The starting design was an antibody Fv set against a bacterial cyclophilin TM1367-like domain-containing protein, with loops from both chains lying across the target's strands and neighbouring loops. All structures and outcomes described here were computed, and none was tested by experiment. Residues are numbered sequentially along each chain, not by an antibody convention.

Target sequence: MKTITMTTGAQTFEIELYDNPSAKALRQALPMDLSMSRWGGEYYGSISRRIPVHSEMTSWFKEGEVALWPDGNAFCIFFGPTPVSTDSRPKMASPGVPLGRIVRGSLEDLDAMGGSIRLTLT

Starting design: VH: QVQLQQWGAGLLKPSETLSLTCGVYGEPLKLYRWSWVRQPPGKRLEWIGEIDYSGRTNYHPSLKSRVTISLDMSKNQFSLNLTSVTAADTAVYFCARILPFFGQRMDPWGQGTLVTVSS VL: DIQMTQSPSFVSASVGDRVTITCRASQGISDLLAWYQQKPGKAPKLVIYAASRLQSGVPSRFSGSGSGTEFTLTISSLQPEDFATYYCQHNFLGSSFGQGTKLEIK

Folding the sequences together gives this model.
């Protein structure tokens, strides 16, 4: 089990990474600081280092999932429906790679945050 | 193609409320964030604030006490109210769409509205 | 507040010249920087986004570079229609614009 830490402000989250090549590549690029923008029930932020896409992609995600968005080379965090969702599930703007899930930390705290956040992955 | 058109009164007296509306054509408000920016004569562009489809706002700290940005989803419009205007609020006011992907940026912009606050 | 400082404030140049304009952020903003062109009486027009990505329909003589706190806009061979005022903008933790760089014909 591969777990990484996400911190933003005073909040700390733990993320369990899936066993796939893109998640491995993300872990190998850590630590990183990300500037994240809000898009409904999602935060997303560009990764300065290119993360290769070697895994199966999907557009629909679960609350608490984190993902790679290849079109923007972005790290994404889902905690509710996004502007393109057609039901209560988070939907990415175009297909992306599931990277893992939050296993510790409050999704309600993420939802309470503003339009932009700075976070660190370690 | 998305187009933004703006309207509202262009001449105000001190202490009045500036009220501008931006109509969005060609796409629903839901997909993006929406912003107001102003430009005093001969000076730099000044971001006023923005609103997302759920009604979350973010305002420039110097204007926060006087600014309200609102959505009207049924008309596909968003608006700016700036209370207690003074001559310092004389500027061309622009609405703009904030695109959320590939780095945030403003595209397109409305045509601009000159608002003059008489002394 | 993240402050954006452009230099130079004015450029006097001839058609065909190479022009470089710089923008400095008071804090790191990653690549969250855009460049706009504005002609008198008109709304700004997006030229570059994400520091280095060229907006659709903008000529390839325009390019952008930089990350963190230092950014440049370059026009490789100036054309008559390029005389305008150029603004950089960050869009992280709110938004702010540089003071502008006016590019004038020599």
């Amino acid at each position: 089990m591969k777990t990484i830490t996400m911190t933003t402000g005073a909040q700390t989250f733990e993320i369990e990474l899936y066993d796939n090549p893109s998640a491995k590549a993300l872990r190998q690029a850590l630590p990183m600081d990300l500037s994240m923008s809000r898009w409904g029930g999602e935060y997303y932020g560009s990764i300065s280092r290119r993360i290769p896409v070697h895994s199966e992609m999907t557009s629909w995600f679960k609350e608490g999932e984190v993902a790679l968005w290849p079109d923007g080379n972005a790290f994404c965090i889902f905690f509710g429906p996004t502007p393109v969702s057609t039901d209560s599930r988070p939907k990415m703007a175009s297909p992306g790679v599931p990277l893992g899930r939050i296993v510790r930390g409050s999704l309600e705290d993420l939802d309470a945050m503003g339009g932009s956040i700075r976070l660190t992955l370690t | 193609q998305v187009q933004l058109q703006q309207w509202g009164a262009g001449l105000l007296k001190p202490s009045e409320t500036l009220s501008l509306t931006c109509g969005v054509y060609g796409e629903p408000l839901k997909l993006y964030r929406w912003s107001w920016v102003r430009q005093p004569p001969g000076k730099r562009l000044e971001w006023i604030g923005e609103i997302d489809y759920s009604g979350r706002t973010n305002y420039h700290p110097s204007l926060k006490s006087r600014v309200t940005i609102s959505l009207d989803m049924s008309k596909n419009q968003f608006s700016l109210n700036l209370t207690s205007v003074t001559a310092a609020d004389t500027a061309v006011y622009f609405c703009a769409r904030i695109l959320p992907f590939f780095g945030q940026r403003m595209d397109p912009w409305g045509q601009g509205t000159l608002v003059t606050v008489s002394s | 507040d993240i402050q954006m400082t452009q230099s130079p404030s004015f450029v006097s140049a001839s058609v065909g010249d190479r022009v470089t304009i710089t923008c400095r952020a008071s804090q790191g903003i990653s690549d969250l920087l855009a460049w706009y062109q504005q002609k008198p009486g008109k709304a700004p027009k997006l030229v570059i986004y994400a520091a280095s990505r060229l907006q659709s329909g903008v000529p390839s003589r325009f390019s952008g570079s930089g990350s963190g706190t230092e950014f440049t806009l370059t026009i490789s061979s100036l054309q008559p229609e390029d005389f305008a005022t150029y603004y950089c903008q960050h869009n992280f933790l709110g938004s702010s614009f540089g003071q502008g760089t006016k590019l004038e014909i020599k």

At the centre, heavy-chain Pro100, Phe101 and Phe102 of CDR-H3 covered an aromatic patch containing the target's Trp39, Tyr44 and Trp69. To one side, heavy-chain Lys30, Leu31 and Tyr53 gathered around the target's Pro83. To the other, light-chain Phe92 and Leu93 rested on the target strand that begins at Ser116.

The first design changed heavy-chain phenylalanine 101 to leucine and light-chain glycine 28 to asparagine. It was predicted to perform worse than the starting design. Phe101 had nestled among the target's Trp39, Tyr44, Trp69 and Ala93, and the backbone of Gly28 had hydrogen-bonded to target Arg118. The variant could not be placed reliably. Leucine may have filled the aromatic patch poorly, but either substitution could have been responsible.

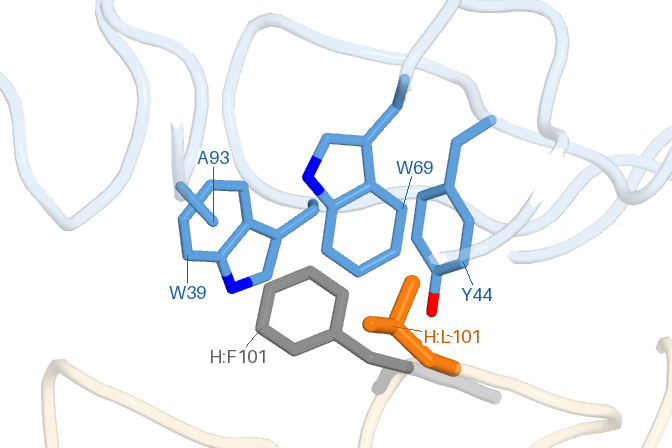
Heavy-chain phenylalanine 101 to leucine, overlaid on the earlier pose near target Trp39, Tyr44, Trp69 and Ala93, with the old side chain gray, the new one orange and target residues blue. Here and below, any dashes link polar atoms that lie close in one sampled model; only those that persist from model to model count as bonds in the text.

Changing heavy-chain proline 100 to leucine and phenylalanine 101 to tyrosine placed the predicted binding below that of the starting design. Pro100 had lain against target Trp39, and the new binding position was uncertain. Leucine loosens a backbone that proline restrains, while tyrosine brings a hydroxyl into a largely nonpolar site. Either might have unsettled the loop.

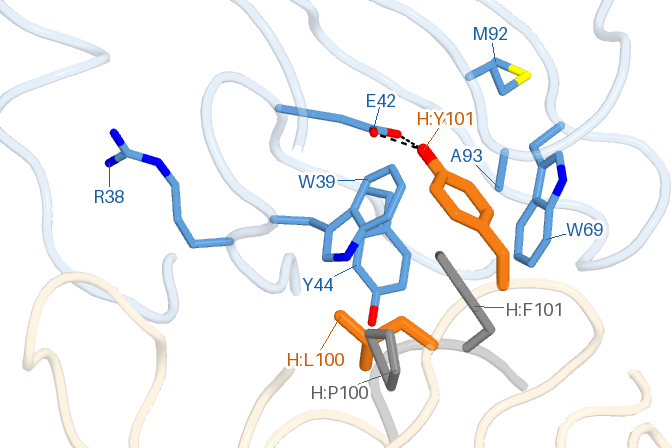
Heavy-chain proline 100 to leucine and phenylalanine 101 to tyrosine, near target Trp39, Tyr44 and Trp69.

With heavy-chain phenylalanine 102 to leucine and light-chain arginine 53 to glycine, predicted binding weakened. Phe102 had covered the target's Trp69, Asp71 and Gly72, whereas Arg53 had only grazed Asp71. No dependable pose emerged. Loss of the ring seemed the likelier cause, although a positive charge near the aspartate also disappeared.

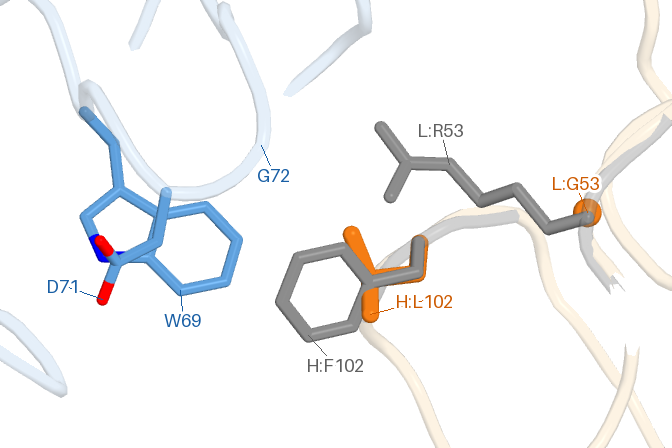
Heavy-chain phenylalanine 102 to leucine and light-chain arginine 53 to glycine, overlaid on the earlier pose near target Trp69, Asp71 and Gly72.

A design carrying heavy-chain glutamine 104 to asparagine was predicted to outperform the starting design. Glutamine had hydrogen-bonded to target Ser37, and asparagine kept that bond while also engaging target Tyr44. Shorter by a methylene group, it apparently held its amide at a better distance for these hydroxyl-bearing residues. This became the best design so far.

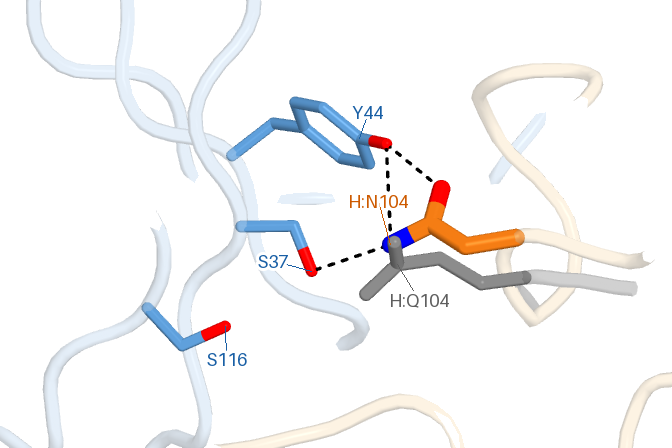
Heavy-chain glutamine 104 to asparagine, near target Ser37, Tyr44 and Ser116.

Heavy-chain lysine 30 to arginine, together with heavy-chain asparagine 58 to serine, ranked above the best design so far in the prediction. Like lysine, Arg30 lay against target Pro83 and hydrogen-bonded to its backbone. Position 58 had no lasting target contact in either form. Arginine's broad guanidinium group may have held the backbone more steadily, but the contacts neither explained the gain nor assigned it to one substitution. Both were carried forward.

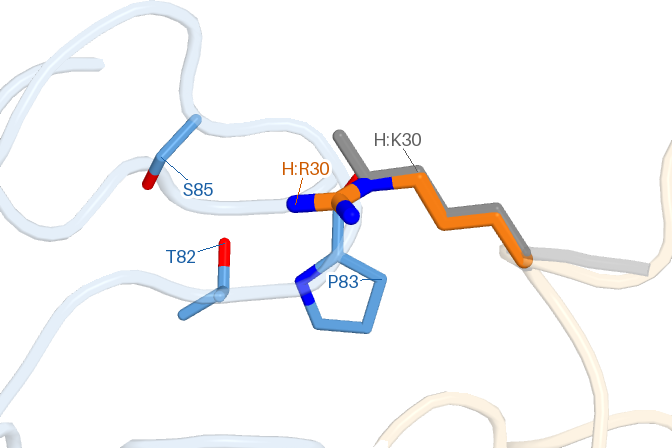
Heavy-chain lysine 30 to arginine, near target Thr82, Pro83 and Ser85.

When heavy-chain leucine 31 to tyrosine was paired with light-chain leucine 93 to arginine, predicted binding weakened greatly. Leu31 had touched target Pro83 and made a backbone hydrogen bond to target Trp39, while Leu93 had made both packing and backbone contacts with target Ser116. The variant had no trustworthy placement. Tyrosine may have been too bulky, or arginine may have been repelled by the target's nearby Arg118.

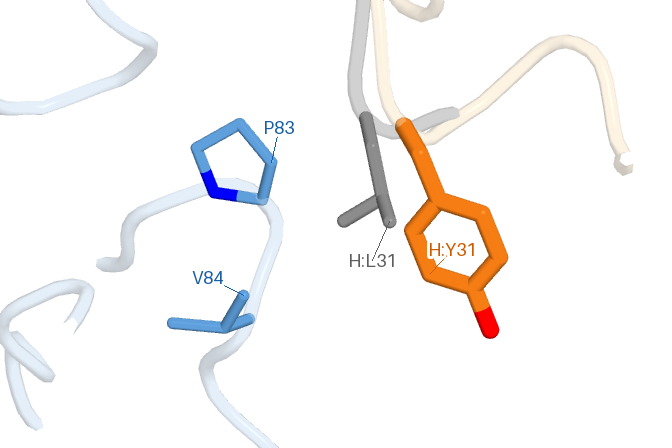
Heavy-chain leucine 31 to tyrosine, overlaid on the earlier pose near target Pro83 and Val84.

The combination of heavy-chain leucine 31 to tryptophan and light-chain leucine 93 to histidine was predicted to perform far worse than the best design so far. Again the model could not settle on a pose. Rigid rings might have displaced the backbone hydrogen bonds made at both leucines, though the two effects could not be separated.

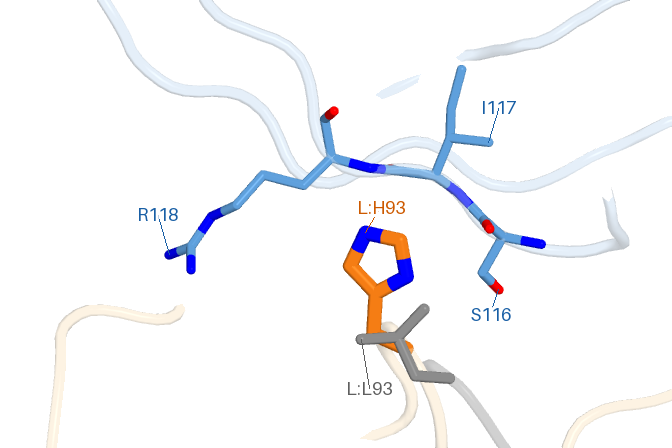
Light-chain leucine 93 to histidine, near target Ser116, Ile117 and Arg118.

On its own, heavy-chain leucine 31 to asparagine put the predicted binding far below that of the best design so far. Asparagine only brushed the target's Trp39 and Pro83, without leucine's packing or backbone hydrogen bond. Since the two side chains are similar in size, the result suggested that this site needed a nonpolar surface as well as a suitable shape.

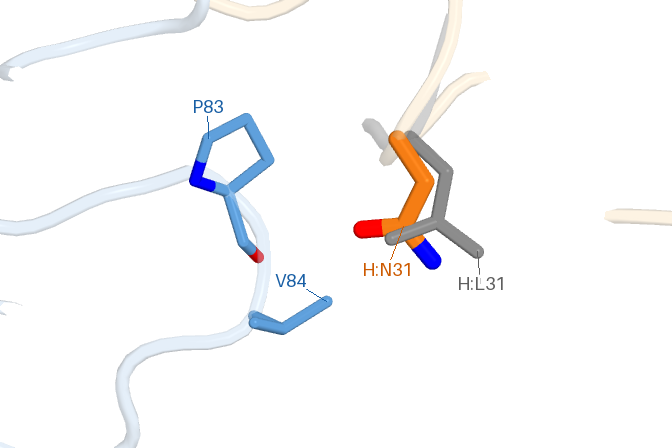
Heavy-chain leucine 31 to asparagine, near target Pro83 and Val84.

Returning heavy-chain arginine 30 to lysine and asparagine 104 to glutamine weakened predicted binding sharply. Lys30 still lay on target Pro83 but lacked the backbone hydrogen bond, and Gln104 bonded to target Ser37 without engaging Tyr44. Both losses could have contributed, and the retained heavy-chain Ser58 did not compensate.

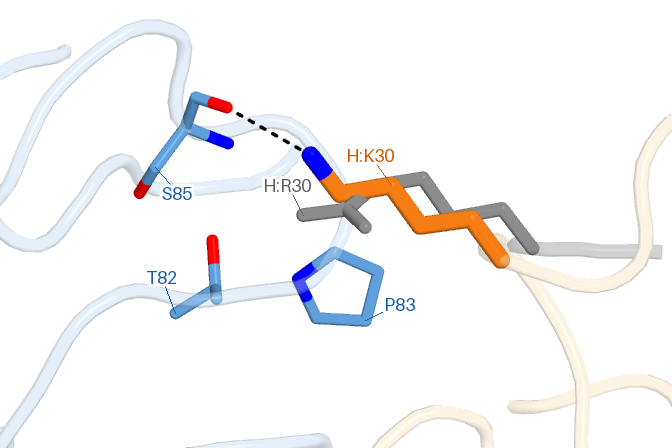
Heavy-chain arginine 30 to lysine, near target Thr82, Pro83 and Ser85.

The design with heavy-chain leucine 99 to valine was predicted to perform better than the best design so far. Neither residue made sustained contact with the target, so the contacts offered no explanation. The smaller, beta-branched valine may have helped shape CDR-H3 just ahead of heavy-chain Pro100 and Phe101. The substitution was kept.

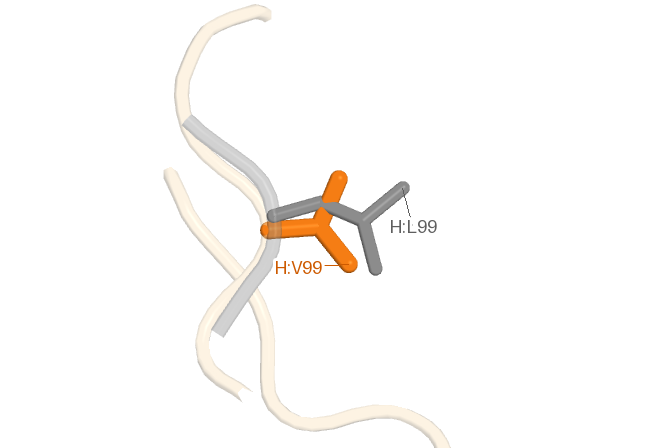
Heavy-chain leucine 99 to valine, with no target residue close enough to be drawn.

Changing heavy-chain leucine 29 to phenylalanine left predicted binding about level with the best design so far. This position stayed clear of the interface before and after, and the antibody seemed to accommodate the larger hydrophobic group. Leucine was retained.

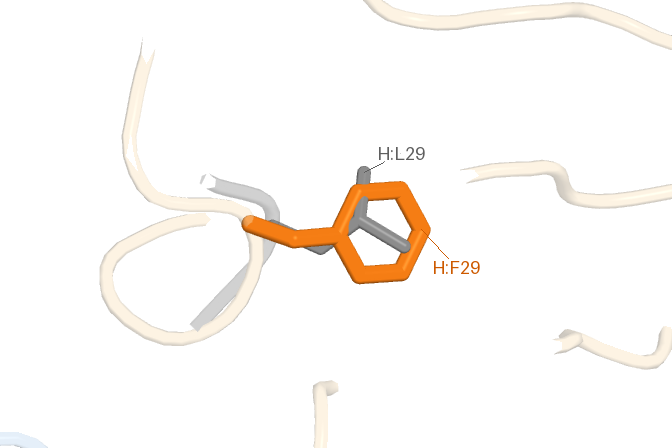
Heavy-chain leucine 29 to phenylalanine, with no target residue close enough to be drawn.

With light-chain phenylalanine 92 to leucine, predicted binding fell steeply. The ring had spanned the target's Ser35, Ser116, Ile117 and Arg118, but leucine reached only Ser35. Across the interface, heavy-chain Arg30 also lost its packing against target Pro83. A broad, flat side chain appeared necessary to bridge these strands and perhaps to steady the whole Fv.

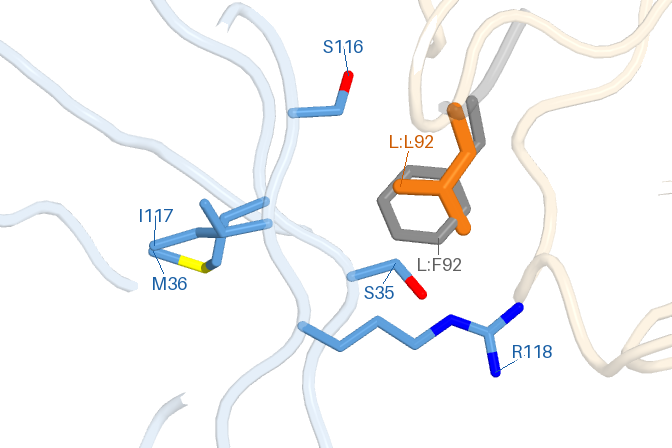
Light-chain phenylalanine 92 to leucine, near target Ser35, Ser116, Ile117 and Arg118.

A design combining heavy-chain tyrosine 53 to proline with light-chain isoleucine 29 to lysine was predicted to fare worse than the best design so far. Proline kept tyrosine's contact with target Pro83 and added target Trp39. Where isoleucine had skimmed target Ser35, lysine formed a salt bridge with target Asp33 but approached the like-charged Arg118.

The antibody also shifted, bringing heavy-chain Arg33 against target Ser37 and Arg38, and heavy-chain Asp52 against Arg38. Heavy-chain Arg30 no longer packed against target Pro83, and hydrogen bonds were lost from the heavy-chain Phe101 backbone to target Tyr44 and from light-chain Gln27 to target Arg118. The new contacts apparently did not repay those given up.

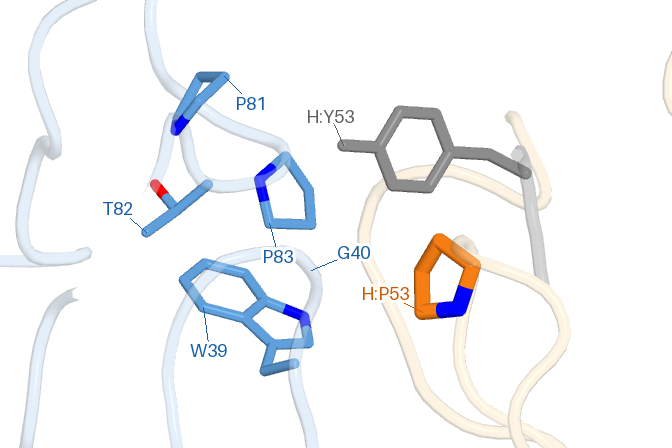
Heavy-chain tyrosine 53 to proline, near target Trp39, Gly40 and Pro83.

Heavy-chain proline 100 to threonine ranked far below the best design so far in the prediction. Proline had rested on target Trp39, and the threonine variant found no reliable position. As with the earlier leucine, the replacement removed a ring that both stiffens the backbone and fits well against an aromatic face, which probably accounted for the loss.

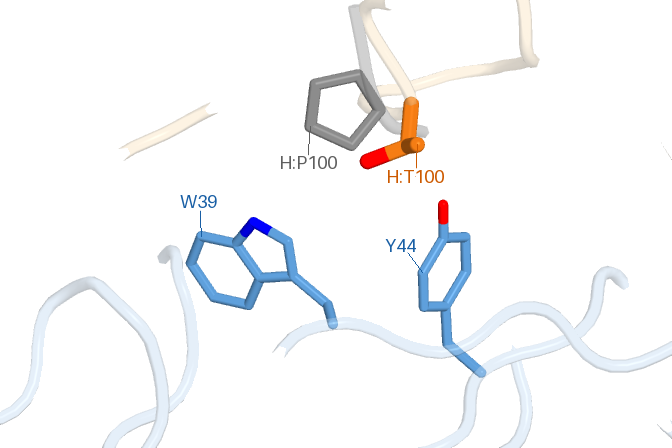
Heavy-chain proline 100 to threonine, overlaid on the earlier pose near target Trp39 and Tyr44.

After heavy-chain tyrosine 53 to threonine, predicted binding was much weaker. Tyrosine had packed against target Pro83, and without it the pose was uncertain. A small polar side chain presumably covered that proline poorly, whereas the nonpolar ring of heavy-chain Pro53 had preserved the contact, though in a shifted and less favorable complex.

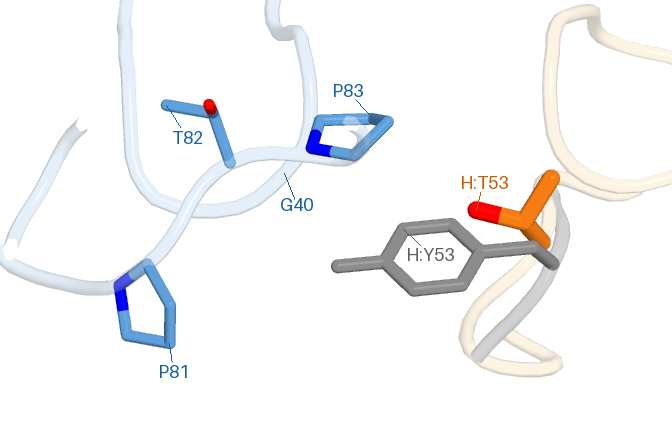
Heavy-chain tyrosine 53 to threonine, overlaid on the earlier pose near target Gly40, Pro81, Thr82 and Pro83.

The design bearing light-chain phenylalanine 92 to threonine was predicted to perform far worse than the best design so far. No convincing pose replaced the one in which the ring had stretched from target Ser35 to Arg118. Threonine is smaller and more polar than the leucine tried earlier, and both results pointed to a need for the ring's broad surface.

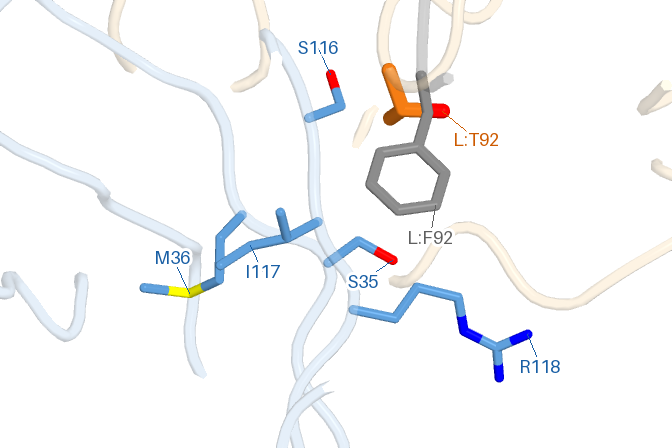
Light-chain phenylalanine 92 to threonine, near target Ser35, Ser116, Ile117 and Arg118.

Changing heavy-chain asparagine 104 to glutamine, this time alone, placed predicted binding far below that of the best design so far. The hydrogen bonds to target Ser37 and Tyr44 gave way to glancing contacts with target Ser37, Gly115 and Ser116. Heavy-chain Arg33 and Pro100 gained hydrogen bonds and light-chain Leu32 gained packing. However, heavy-chain Leu31 lost its packing on target Pro83, heavy-chain Phe101 on target Ala93, and light-chain Leu93 on target Ser116. The longer amide seemed to disturb the fit well beyond its own site.

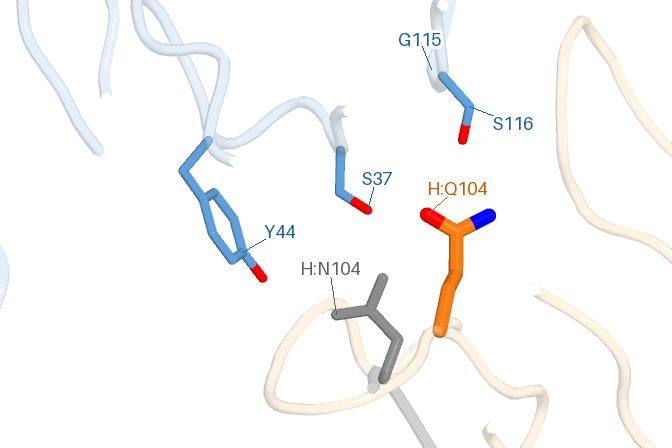
Heavy-chain asparagine 104 to glutamine, near target Ser37, Tyr44, Gly115 and Ser116.

The best design overall therefore carried four heavy-chain substitutions: lysine 30 to arginine, asparagine 58 to serine, leucine 99 to valine and glutamine 104 to asparagine. Its interface was modelled with confidence, and it was predicted to bind far better than the starting design.

Final design: VH: QVQLQQWGAGLLKPSETLSLTCGVYGEPLRLYRWSWVRQPPGKRLEWIGEIDYSGRTSYHPSLKSRVTISLDMSKNQFSLNLTSVTAADTAVYFCARIVPFFGNRMDPWGQGTLVTVSS VL: DIQMTQSPSFVSASVGDRVTITCRASQGISDLLAWYQQKPGKAPKLVIYAASRLQSGVPSRFSGSGSGTEFTLTISSLQPEDFATYYCQHNFLGSSFGQGTKLEIK

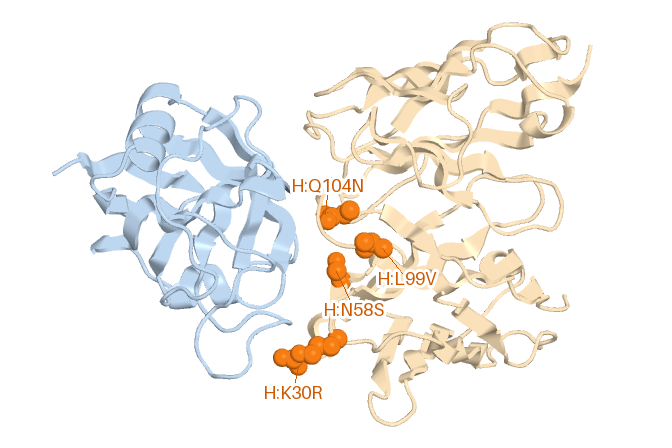
The whole final complex, with the target pale blue, the binder pale orange and the side chains that differ from the start shown as orange spheres.

For this target, the predictions favored a restrained, aromatic CDR-H3, with heavy-chain Pro100 on target Trp39 and a short amide at heavy-chain 104 bonding to target Ser37 and Tyr44. Valine was preferred to leucine at heavy-chain 99. Heavy-chain Phe101 and Phe102 covered the target's aromatic patch, although they were only ever replaced alongside other residues.

On the flanks, the predictions favored heavy-chain Leu31 and Tyr53 around target Pro83, and the ring of light-chain Phe92 across target Ser35 and Ser116 to Arg118. Support for heavy-chain Arg30 and light-chain Leu93 came only from paired substitutions. The changes that the predictions most clearly argued against were shrinking the rings at heavy-chain 53 and light-chain 92, giving up the proline at heavy-chain 100, making heavy-chain 31 polar, and lengthening the amide at heavy-chain 104.